# Fitting a minibinder to the strands of NfuA

An exposed beta strand poses two chemical problems at once: its backbone needs hydrogen-bond partners, while its side chains need neighbours of suitable shape and polarity. This site on the Fe/S biogenesis protein NfuA, from Baumannia cicadellinicola subsp. Homalodisca coagulata, mixes such strands with greasy patches and charged groups.

Every structure and binding outcome here comes from computation, with nothing measured in a laboratory.

The target sequence: MIIITDTAQKYLTTLLAKQKSGTQIRVLVLNPGTPIAECSLSYCPIDTVTKKDIKLEFDQFCVYVDQLSTSYLEDALIDCVLDELGTQLIIQAPHLIEKIDSNTPLLERVNQIILSCINPQLANHGGKVTLITITEDMFAIIQFSGGCNGCSMVSYTLKEHIEKKLLQLFPELKGVKDLTQHNHSQYSFY

The starting 66-residue minibinder: QLDEYFFRFRRTLANLSPRSAEYRRRIREFFRRRGIEFRIEGNTLYVRVGGRIIPILLVRYRYYYQ

The predicted pose of the binder on its target:
Amino acid sequence: MIIITDTAQKYLTTLLAKQKSGTQIRVLVLNPGTPIAECSLSYCPIDTVTKKDIKLEFDQFCVYVDQLSTSYLEDALIDCVLDELGTQLIIQAPHLIEKIDSNTPLLERVNQIILSCINPQLANHGGKVTLITITEDMFAIIQFSGGCNGCSMVSYTLKEHIEKKLLQLFPELKGVKDLTQHNHSQYSFY
Amino acid sequence: QLDEYFFRFRRTLANLSPRSAEYRRRIREFFRRRGIEFRIEGNTLYVRVGGRIIPILLVRYRYYYQ
Repeated sequence: MIIITDTAQKYLTTLLAKQKSGTQIRVLVLNPGTPIAECSLSYCPIDTVTKKDIKLEFDQFCVYVDQLSTSYLEDALIDCVLDELGTQLIIQAPHLIEKIDSNTPLLERVNQIILSCINPQLANHGGKVTLITITEDMFAIIQFSGGCNGCSMVSYTLKEHIEKKLLQLFPELKGVKDLTQHNHSQYSFY
Repeated sequence: QLDEYFFRFRRTLANLSPRSAEYRRRIREFFRRRGIEFRIEGNTLYVRVGGRIIPILLVRYRYYYQ
């Protein structure tokens, strides 16, 4: 459960009063459970809420969080303070960045990130990625599917971003090979 | 993509007021470099992404992750 202090609720209410009627707050989580995890607040227009959102009710507004992100925001605190530069929001999220258990095999750790962080983002583009294997020389073999083949919704730039993200999160990996790219020598890892 | 790079960029502004000229200059430079349409109204930044307009809170943040 996210805790928002009374001072932070009052401040957010003043910001919401300047927005279109019915606008609420969304807590965004990026790369949860990783060393580069981040969270932030945004406005949440009524027409952007989906069935995958969890609604948290506060006195003057609601907060929406994607269902898959809620566990990473357990015991999170949103507070505000006034300093010489003005009002400042403080976000403390003790479970946003969790250590990856080093006893879990690398294949399972990589697959967990794909399922929890990468594939939810790809689903809005009609795609997903699957981890096929990790080779003896420490290359992750992945395959994009769904909208990736005929009328792909996952661009080359997005595929490259995902591959770079995996290498950043798992320094044990020497490279990533995308099986859907037909194994041509144009790829930097082959 | 806007979400990861923008959040990292926004953290570099944590010591500036969102109402300051320097803050707004850095925001404009960020989006102009990337060819992204935007406008700023009060405490809200409106950004066009994929034909949608996304309203972003312009407040100062301090983050603590444990």

Each design changes residues in the best binder so far, called the parent.

## Design 1: Arg60Tyr and Gln66Trp

Can aromatic rings replace Arg60, which forms a salt bridge with target Asp83, and Gln66, which rests on target Pro94?

Result: Predicted affinity is lower, and the parent stays. No reliable pose emerges, so blaming the missing charge is conjecture.

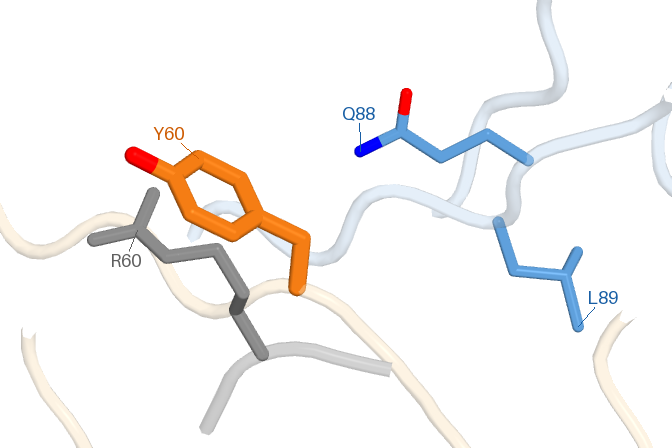
Arg60Tyr beside target Gln88 and Leu89, with the old side chain gray, the new one orange and target residues blue. Here and below, any dashes link polar atoms that lie close in one sampled model; the description keeps to bonds found in a majority of the models.

## Design 2: Glu4Ile and Val59Ala

Binder Glu4 grazes target Asn31 and Lys165, while binder Val59 meets target Tyr11 and Leu89. What do isoleucine and alanine do there?

Result: Predicted affinity is about the same, so neither is kept. Ile4 reaches target Glu38 and Ala59 loses most of valine's contact, effects that may offset each other.

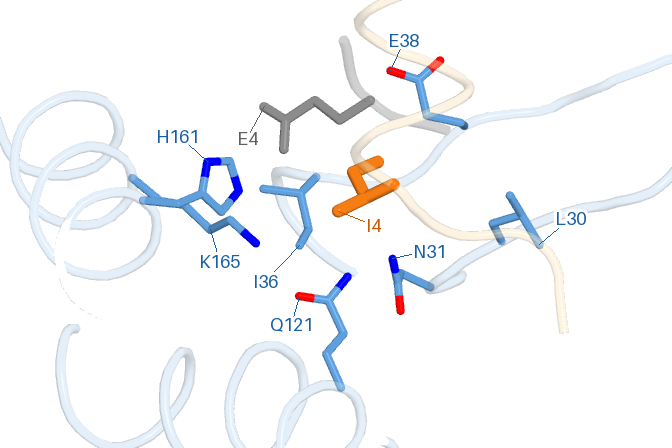
Glu4Ile among target residues including Asn31, Glu38 and Lys165.

## Design 3: Arg8Ser, Tyr61Met and Arg62Met

Binder Arg8 skims the target, while Tyr61 and Arg62 hydrogen-bond to the target's Leu41 backbone and Gln88, respectively. How do a serine and two methionines compare?

Result: The parent stays, with predicted affinity essentially unchanged. The binder docks differently, putting its Met61 against target Glu38, Cys39 and Leu96, which obscures individual effects.

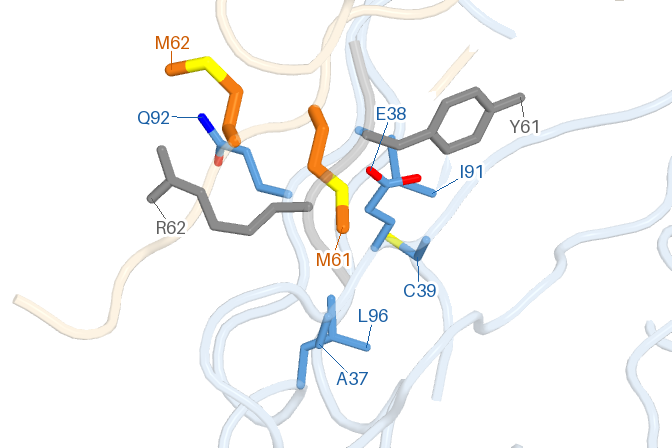
Tyr61Met and Arg62Met with target Glu38, Cys39, Ile91, Gln92 and Leu96.

## Design 4: Arg8Ser and Tyr64Val

What if the same serine accompanies valine in place of Tyr64, which lies against target Ile90 and Gln92?

Result: Predicted affinity holds level, and the parent remains. Val64 keeps a backbone bond to target Ile91 but loses target Ile90 and Ala93. New hydrogen bonds elsewhere may compensate.

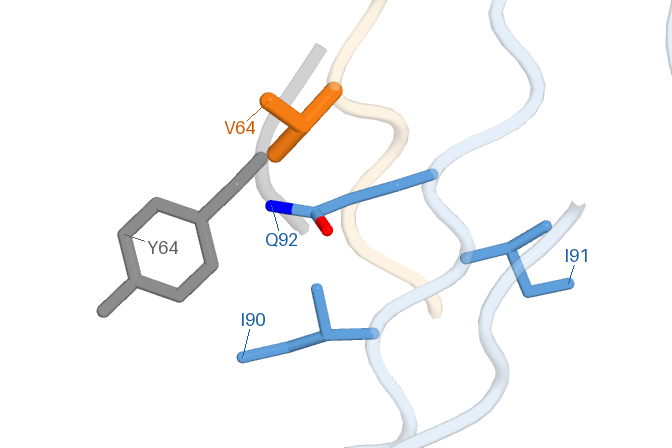
Tyr64Val beside target Ile90, Ile91 and Gln92.

## Design 5: Glu4Asn and Arg60Gln

Can neutral amides stand in for the lightly engaged Glu4 and for Arg60, the partner of target Asp83?

Result: This pair lowers predicted affinity and is dropped. Gln60 retains the backbone bond to target Leu89 but loses the salt bridge and contact with target Leu85, suggesting that arginine's charge and reach matter.

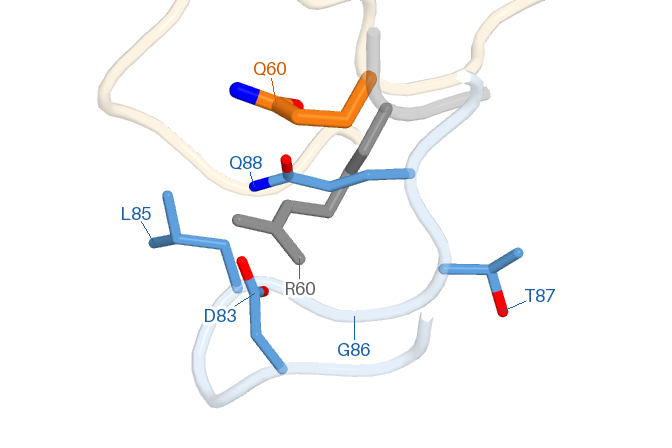
Arg60Gln with target Asp83, Leu85 and Gln88.

## Design 6: Ile56Leu and Leu57Trp

Binder Ile56 only brushes target Tyr43, whereas binder Leu57 nestles among target Leu15, Leu41, Ser42 and Tyr43. What follows from leucine and tryptophan?

Result: Predicted affinity is lower, so both are discarded. Tryptophan may be too bulky, though the pose is too uncertain to tell.

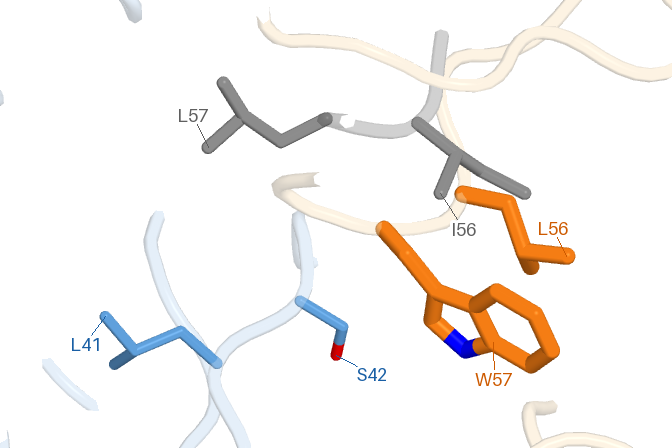
Ile56Leu and Leu57Trp near target Leu41 and Ser42.

## Design 7: Val59Phe, Arg60Leu and Arg62Phe

These three binder residues contact target Tyr11, Asp83 and Gln88, respectively. Does a greasier stretch suit that surface?

Result: The parent stands, as predicted affinity is lower. The binder cannot be placed with confidence, but leucine's inability to form a salt bridge is one possible cause.

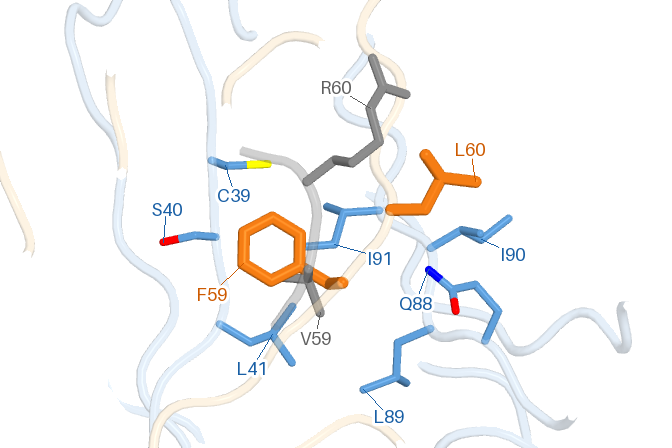
Val59Phe and Arg60Leu with target residues including Leu41, Gln88 and Leu89.

## Design 8: Asp3Glu, Asn43Asp and Pro55Met

In the binder, Asp3 has no steady partner, Asn43 touches target Leu15, and Pro55 sits on target Tyr43 and Pro45. How does changing all three play out?

Result: Predicted affinity is higher, and this becomes the parent. Met55 keeps proline's neighbours and adds a backbone hydrogen bond with target Tyr43, plausibly because it has the amide hydrogen that proline lacks. Binder Asp43 bonds to target Tyr11, so credit may be shared.

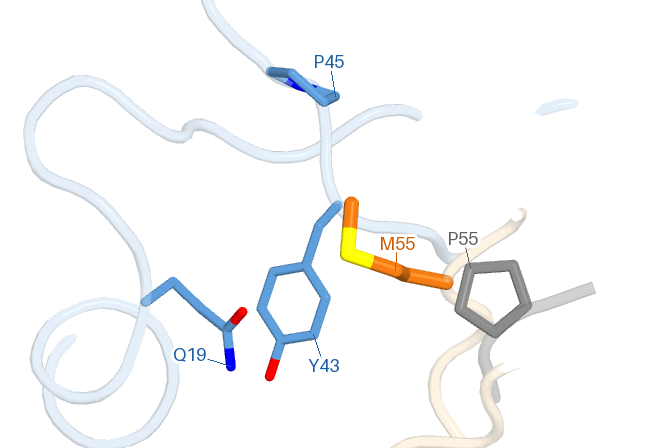
Pro55Met beside target Gln19, Tyr43 and Pro45.

## Design 9: Met55Tyr and Tyr64Val

What happens when Met55, paired with target Tyr43, becomes aromatic, while Tyr64, on target Gln92 and Pro94, shrinks?

Result: Lower predicted affinity leaves the parent in place. The pose shifts, with Tyr55 keeping methionine's contacts. Val64 loses target Pro94 and the hydrogen bond to target Gln92, but it was tolerated in design 4, so the cause is unclear.

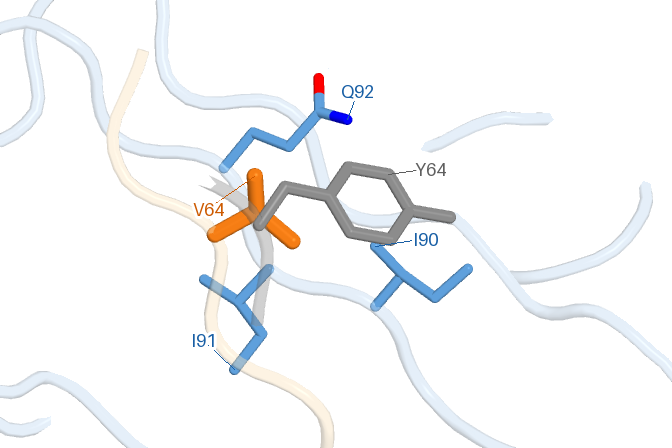
Tyr64Val against target Ile90, Ile91 and Gln92.

## Design 10: Phe7Tyr and Tyr61Leu

Binder Phe7 covers target Leu30, Glu38 and Ser40, and binder Tyr61 hydrogen-bonds to target Ser40 and Leu41. How do tyrosine and leucine fare?

Result: Predicted affinity comes out lower, and neither is retained. In a shifted pose, Tyr7 trades target Glu38 for Leu28, and binder Leu61 makes neither hydrogen bond. Packing lost nearby may also contribute.

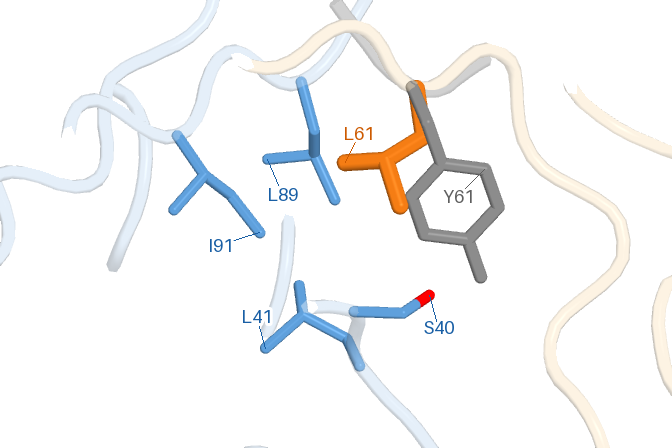
Tyr61Leu with target Ser40, Leu41, Leu89 and Ile91.

## Design 11: Leu57Ile and Tyr61Met

Suppose that hydrogen-bonding Tyr61 becomes methionine instead, while Leu57, against target Leu41 and Tyr43, becomes isoleucine. What then?

Result: The design has higher predicted affinity and takes over as parent. The pose shifts, with Ile57 along target Leu41, Ser42 and Tyr43, and binder Met61 against target Leu41, Leu89 and Ile91. Flexible methionine may fit this hydrophobic cluster better than branched leucine, though neither change is tested alone.

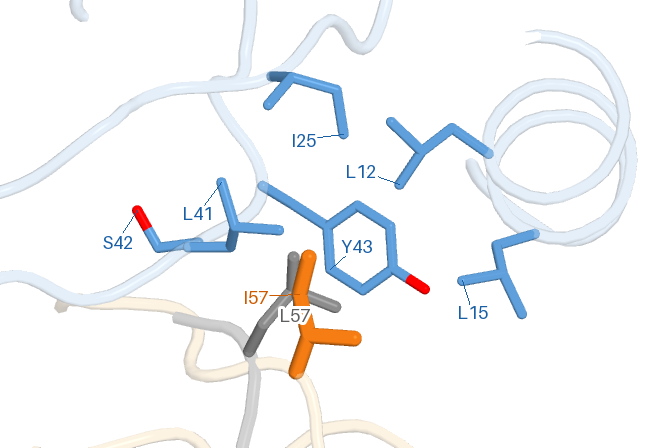
Leu57Ile among target residues including Leu41, Ser42 and Tyr43.

## Design 12: Arg8Ile, Met55Pro and Val59Ile

Binder Arg8 grazes target Ile36, binder Met55 pairs with target Tyr43, and binder Val59 touches target Leu15. What do two isoleucines and a restored proline bring?

Result: Predicted affinity is far lower, so the parent stays. Pro55 gives up the backbone bond, a likely cost. Ile59 gains target Tyr11 and Leu89 without rescuing the design.

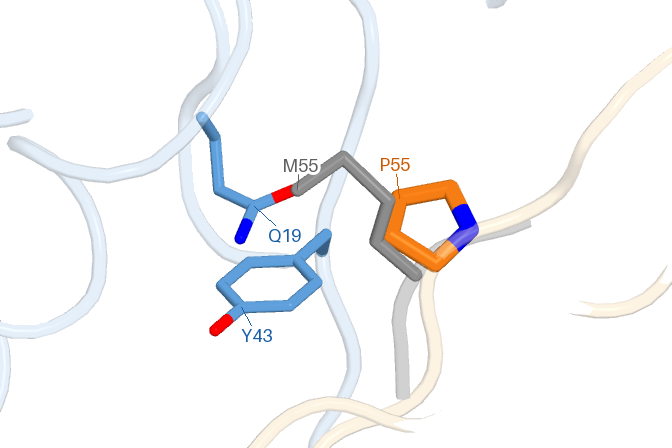
Met55Pro near target Gln19 and Tyr43.

## Design 13: Gln1Ser and Ile56Phe

Binder Gln1 makes no lasting contact, and Ile56 hardly reaches target Ser42. What is the effect of serine and phenylalanine?

Result: Predicted affinity is higher, and both carry forward. Ser1 remains free, and Phe56 only skims target Leu28, Ser40 and Ser42, so the contacts do not explain the gain.

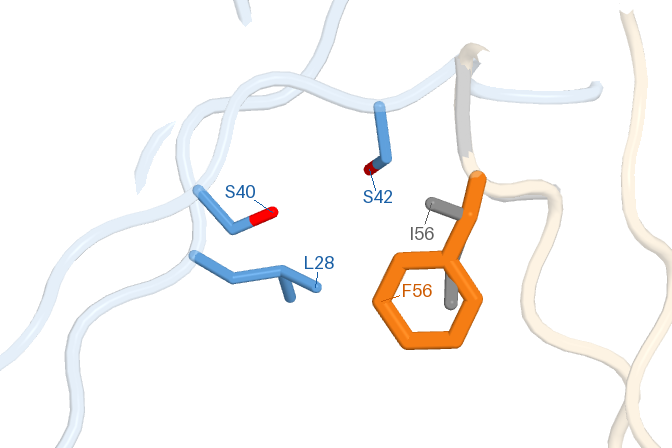
Ile56Phe with target Leu28, Ser40 and Ser42.

## Design 14: Arg60Asn and Tyr65Val

Binder Arg60 grips the target's Asp83 loop, while binder Tyr65 hydrogen-bonds to target Glu38 and Cys39. Can shorter side chains serve?

Result: Far lower predicted affinity rules out the pair. Asn60 still bonds to the loop's backbone but lacks the salt bridge, and Val65 keeps only target Leu96 and Ile97. Either loss could be responsible.

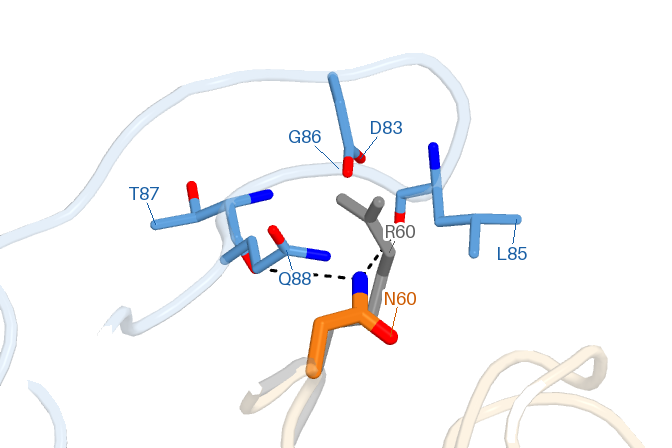
Arg60Asn beside target Asp83, Leu85, Gly86, Thr87 and Gln88.

## Design 15: Phe7Ile, Val59Met and Arg60Asn

How does the same change opposite target Asp83 fare alongside replacements for Phe7, on target Leu30, Glu38 and Ser40, and Val59, on target Leu15?

Result: Again predicted affinity is far lower, and the parent stays. Ile7 keeps its neighbours and Met59 gains some, making the missing salt bridge a leading suspect.

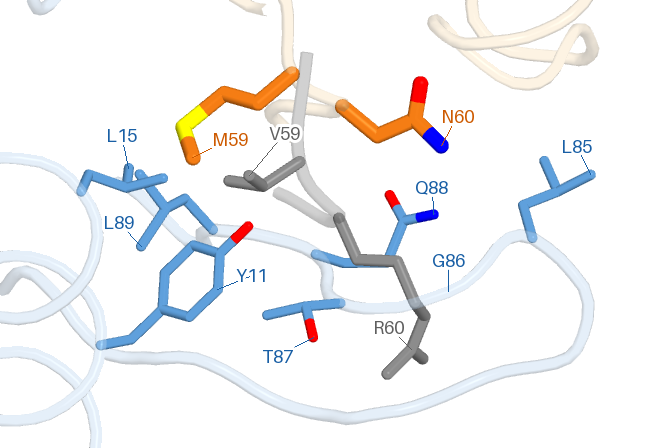
Arg60Asn and Val59Met with target Tyr11, Leu15, Gln88 and Leu89.

## Design 16: Phe7Val and Ala21Pro

What if valine takes Phe7's place on target Leu30, Glu38 and Ser40, and proline replaces Ala21, a binder helix residue without steady target contact?

Result: Predicted affinity scarcely moves, and neither is adopted. Val7 still meets target Leu30 and Glu38, suggesting that the ring is dispensable.

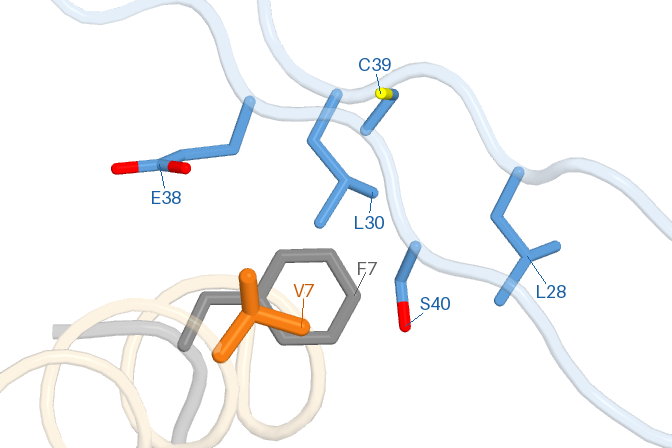
Phe7Val near target Leu30, Glu38 and Ser40.

## Design 17: Glu4Ser and Arg62His

Binder Glu4 now bonds to target Asn31 and Lys165, and binder Arg62 pairs through its backbone with target Leu89 and Ile91. Do serine and histidine alter things?

Result: With similar predicted affinity, the parent is kept. Ser4 loses its bonds at little apparent cost, and His62 preserves the pairing, presumably because it needs only backbone atoms.

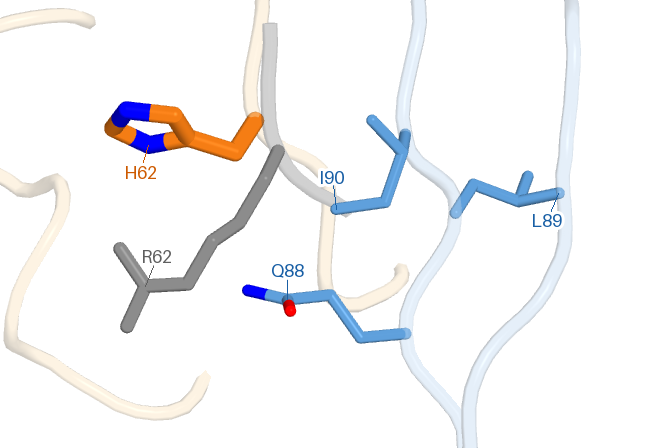
Arg62His beside target Gln88, Leu89 and Ile90.

## What this target wants

Design 13 is the best overall, carrying Gln1Ser, Asp3Glu, Asn43Asp, Pro55Met, Ile56Phe, Leu57Ile and Tyr61Met. Its predicted affinity is far higher than the starting binder's, and its interface is modelled with moderate confidence.

Its sequence: SLEEYFFRFRRTLANLSPRSAEYRRRIREFFRRRGIEFRIEGDTLYVRVGGRIIMFILVRMRYYYQ

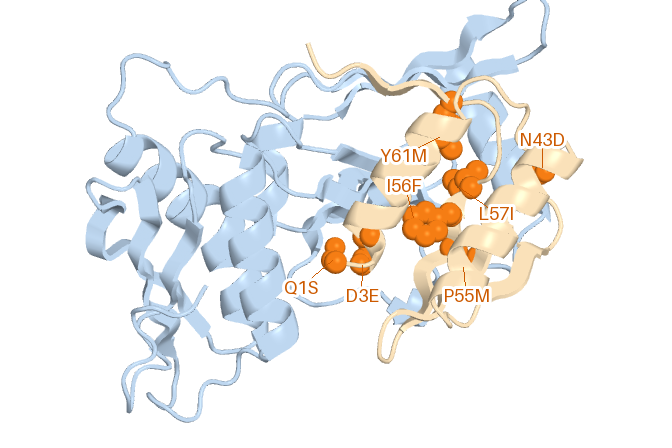
The whole complex, with the target pale blue, the binder pale orange and side chains that differ from the start as orange spheres.

The predictions favor backbone pairing, from binder position 55 to target Tyr43 and from binder positions 60, 62 and 64 to target Leu89, Ile91 and Ala93. They also favor medium-sized hydrophobic side chains in the binder's Met55, Ile57 and Met61, the last facing the target's leucine and isoleucine cluster. Phe56 accompanies a gain without an evident role.

Polar anchors surround this core. Binder Arg60 meets target Asp83, and every design that replaces it has lower predicted affinity. Binder Arg11 and Tyr65 engage target Glu38, while binder Asp43 pairs with target Lys18. Binder positions 4, 7 and 62 tolerate some variation.

The predictions discourage removing Arg60, shortening Tyr65, enlarging Val59, or placing proline or tyrosine at 55 or tryptophan at 57. Because these binder changes always come in groups, each preference remains an inference.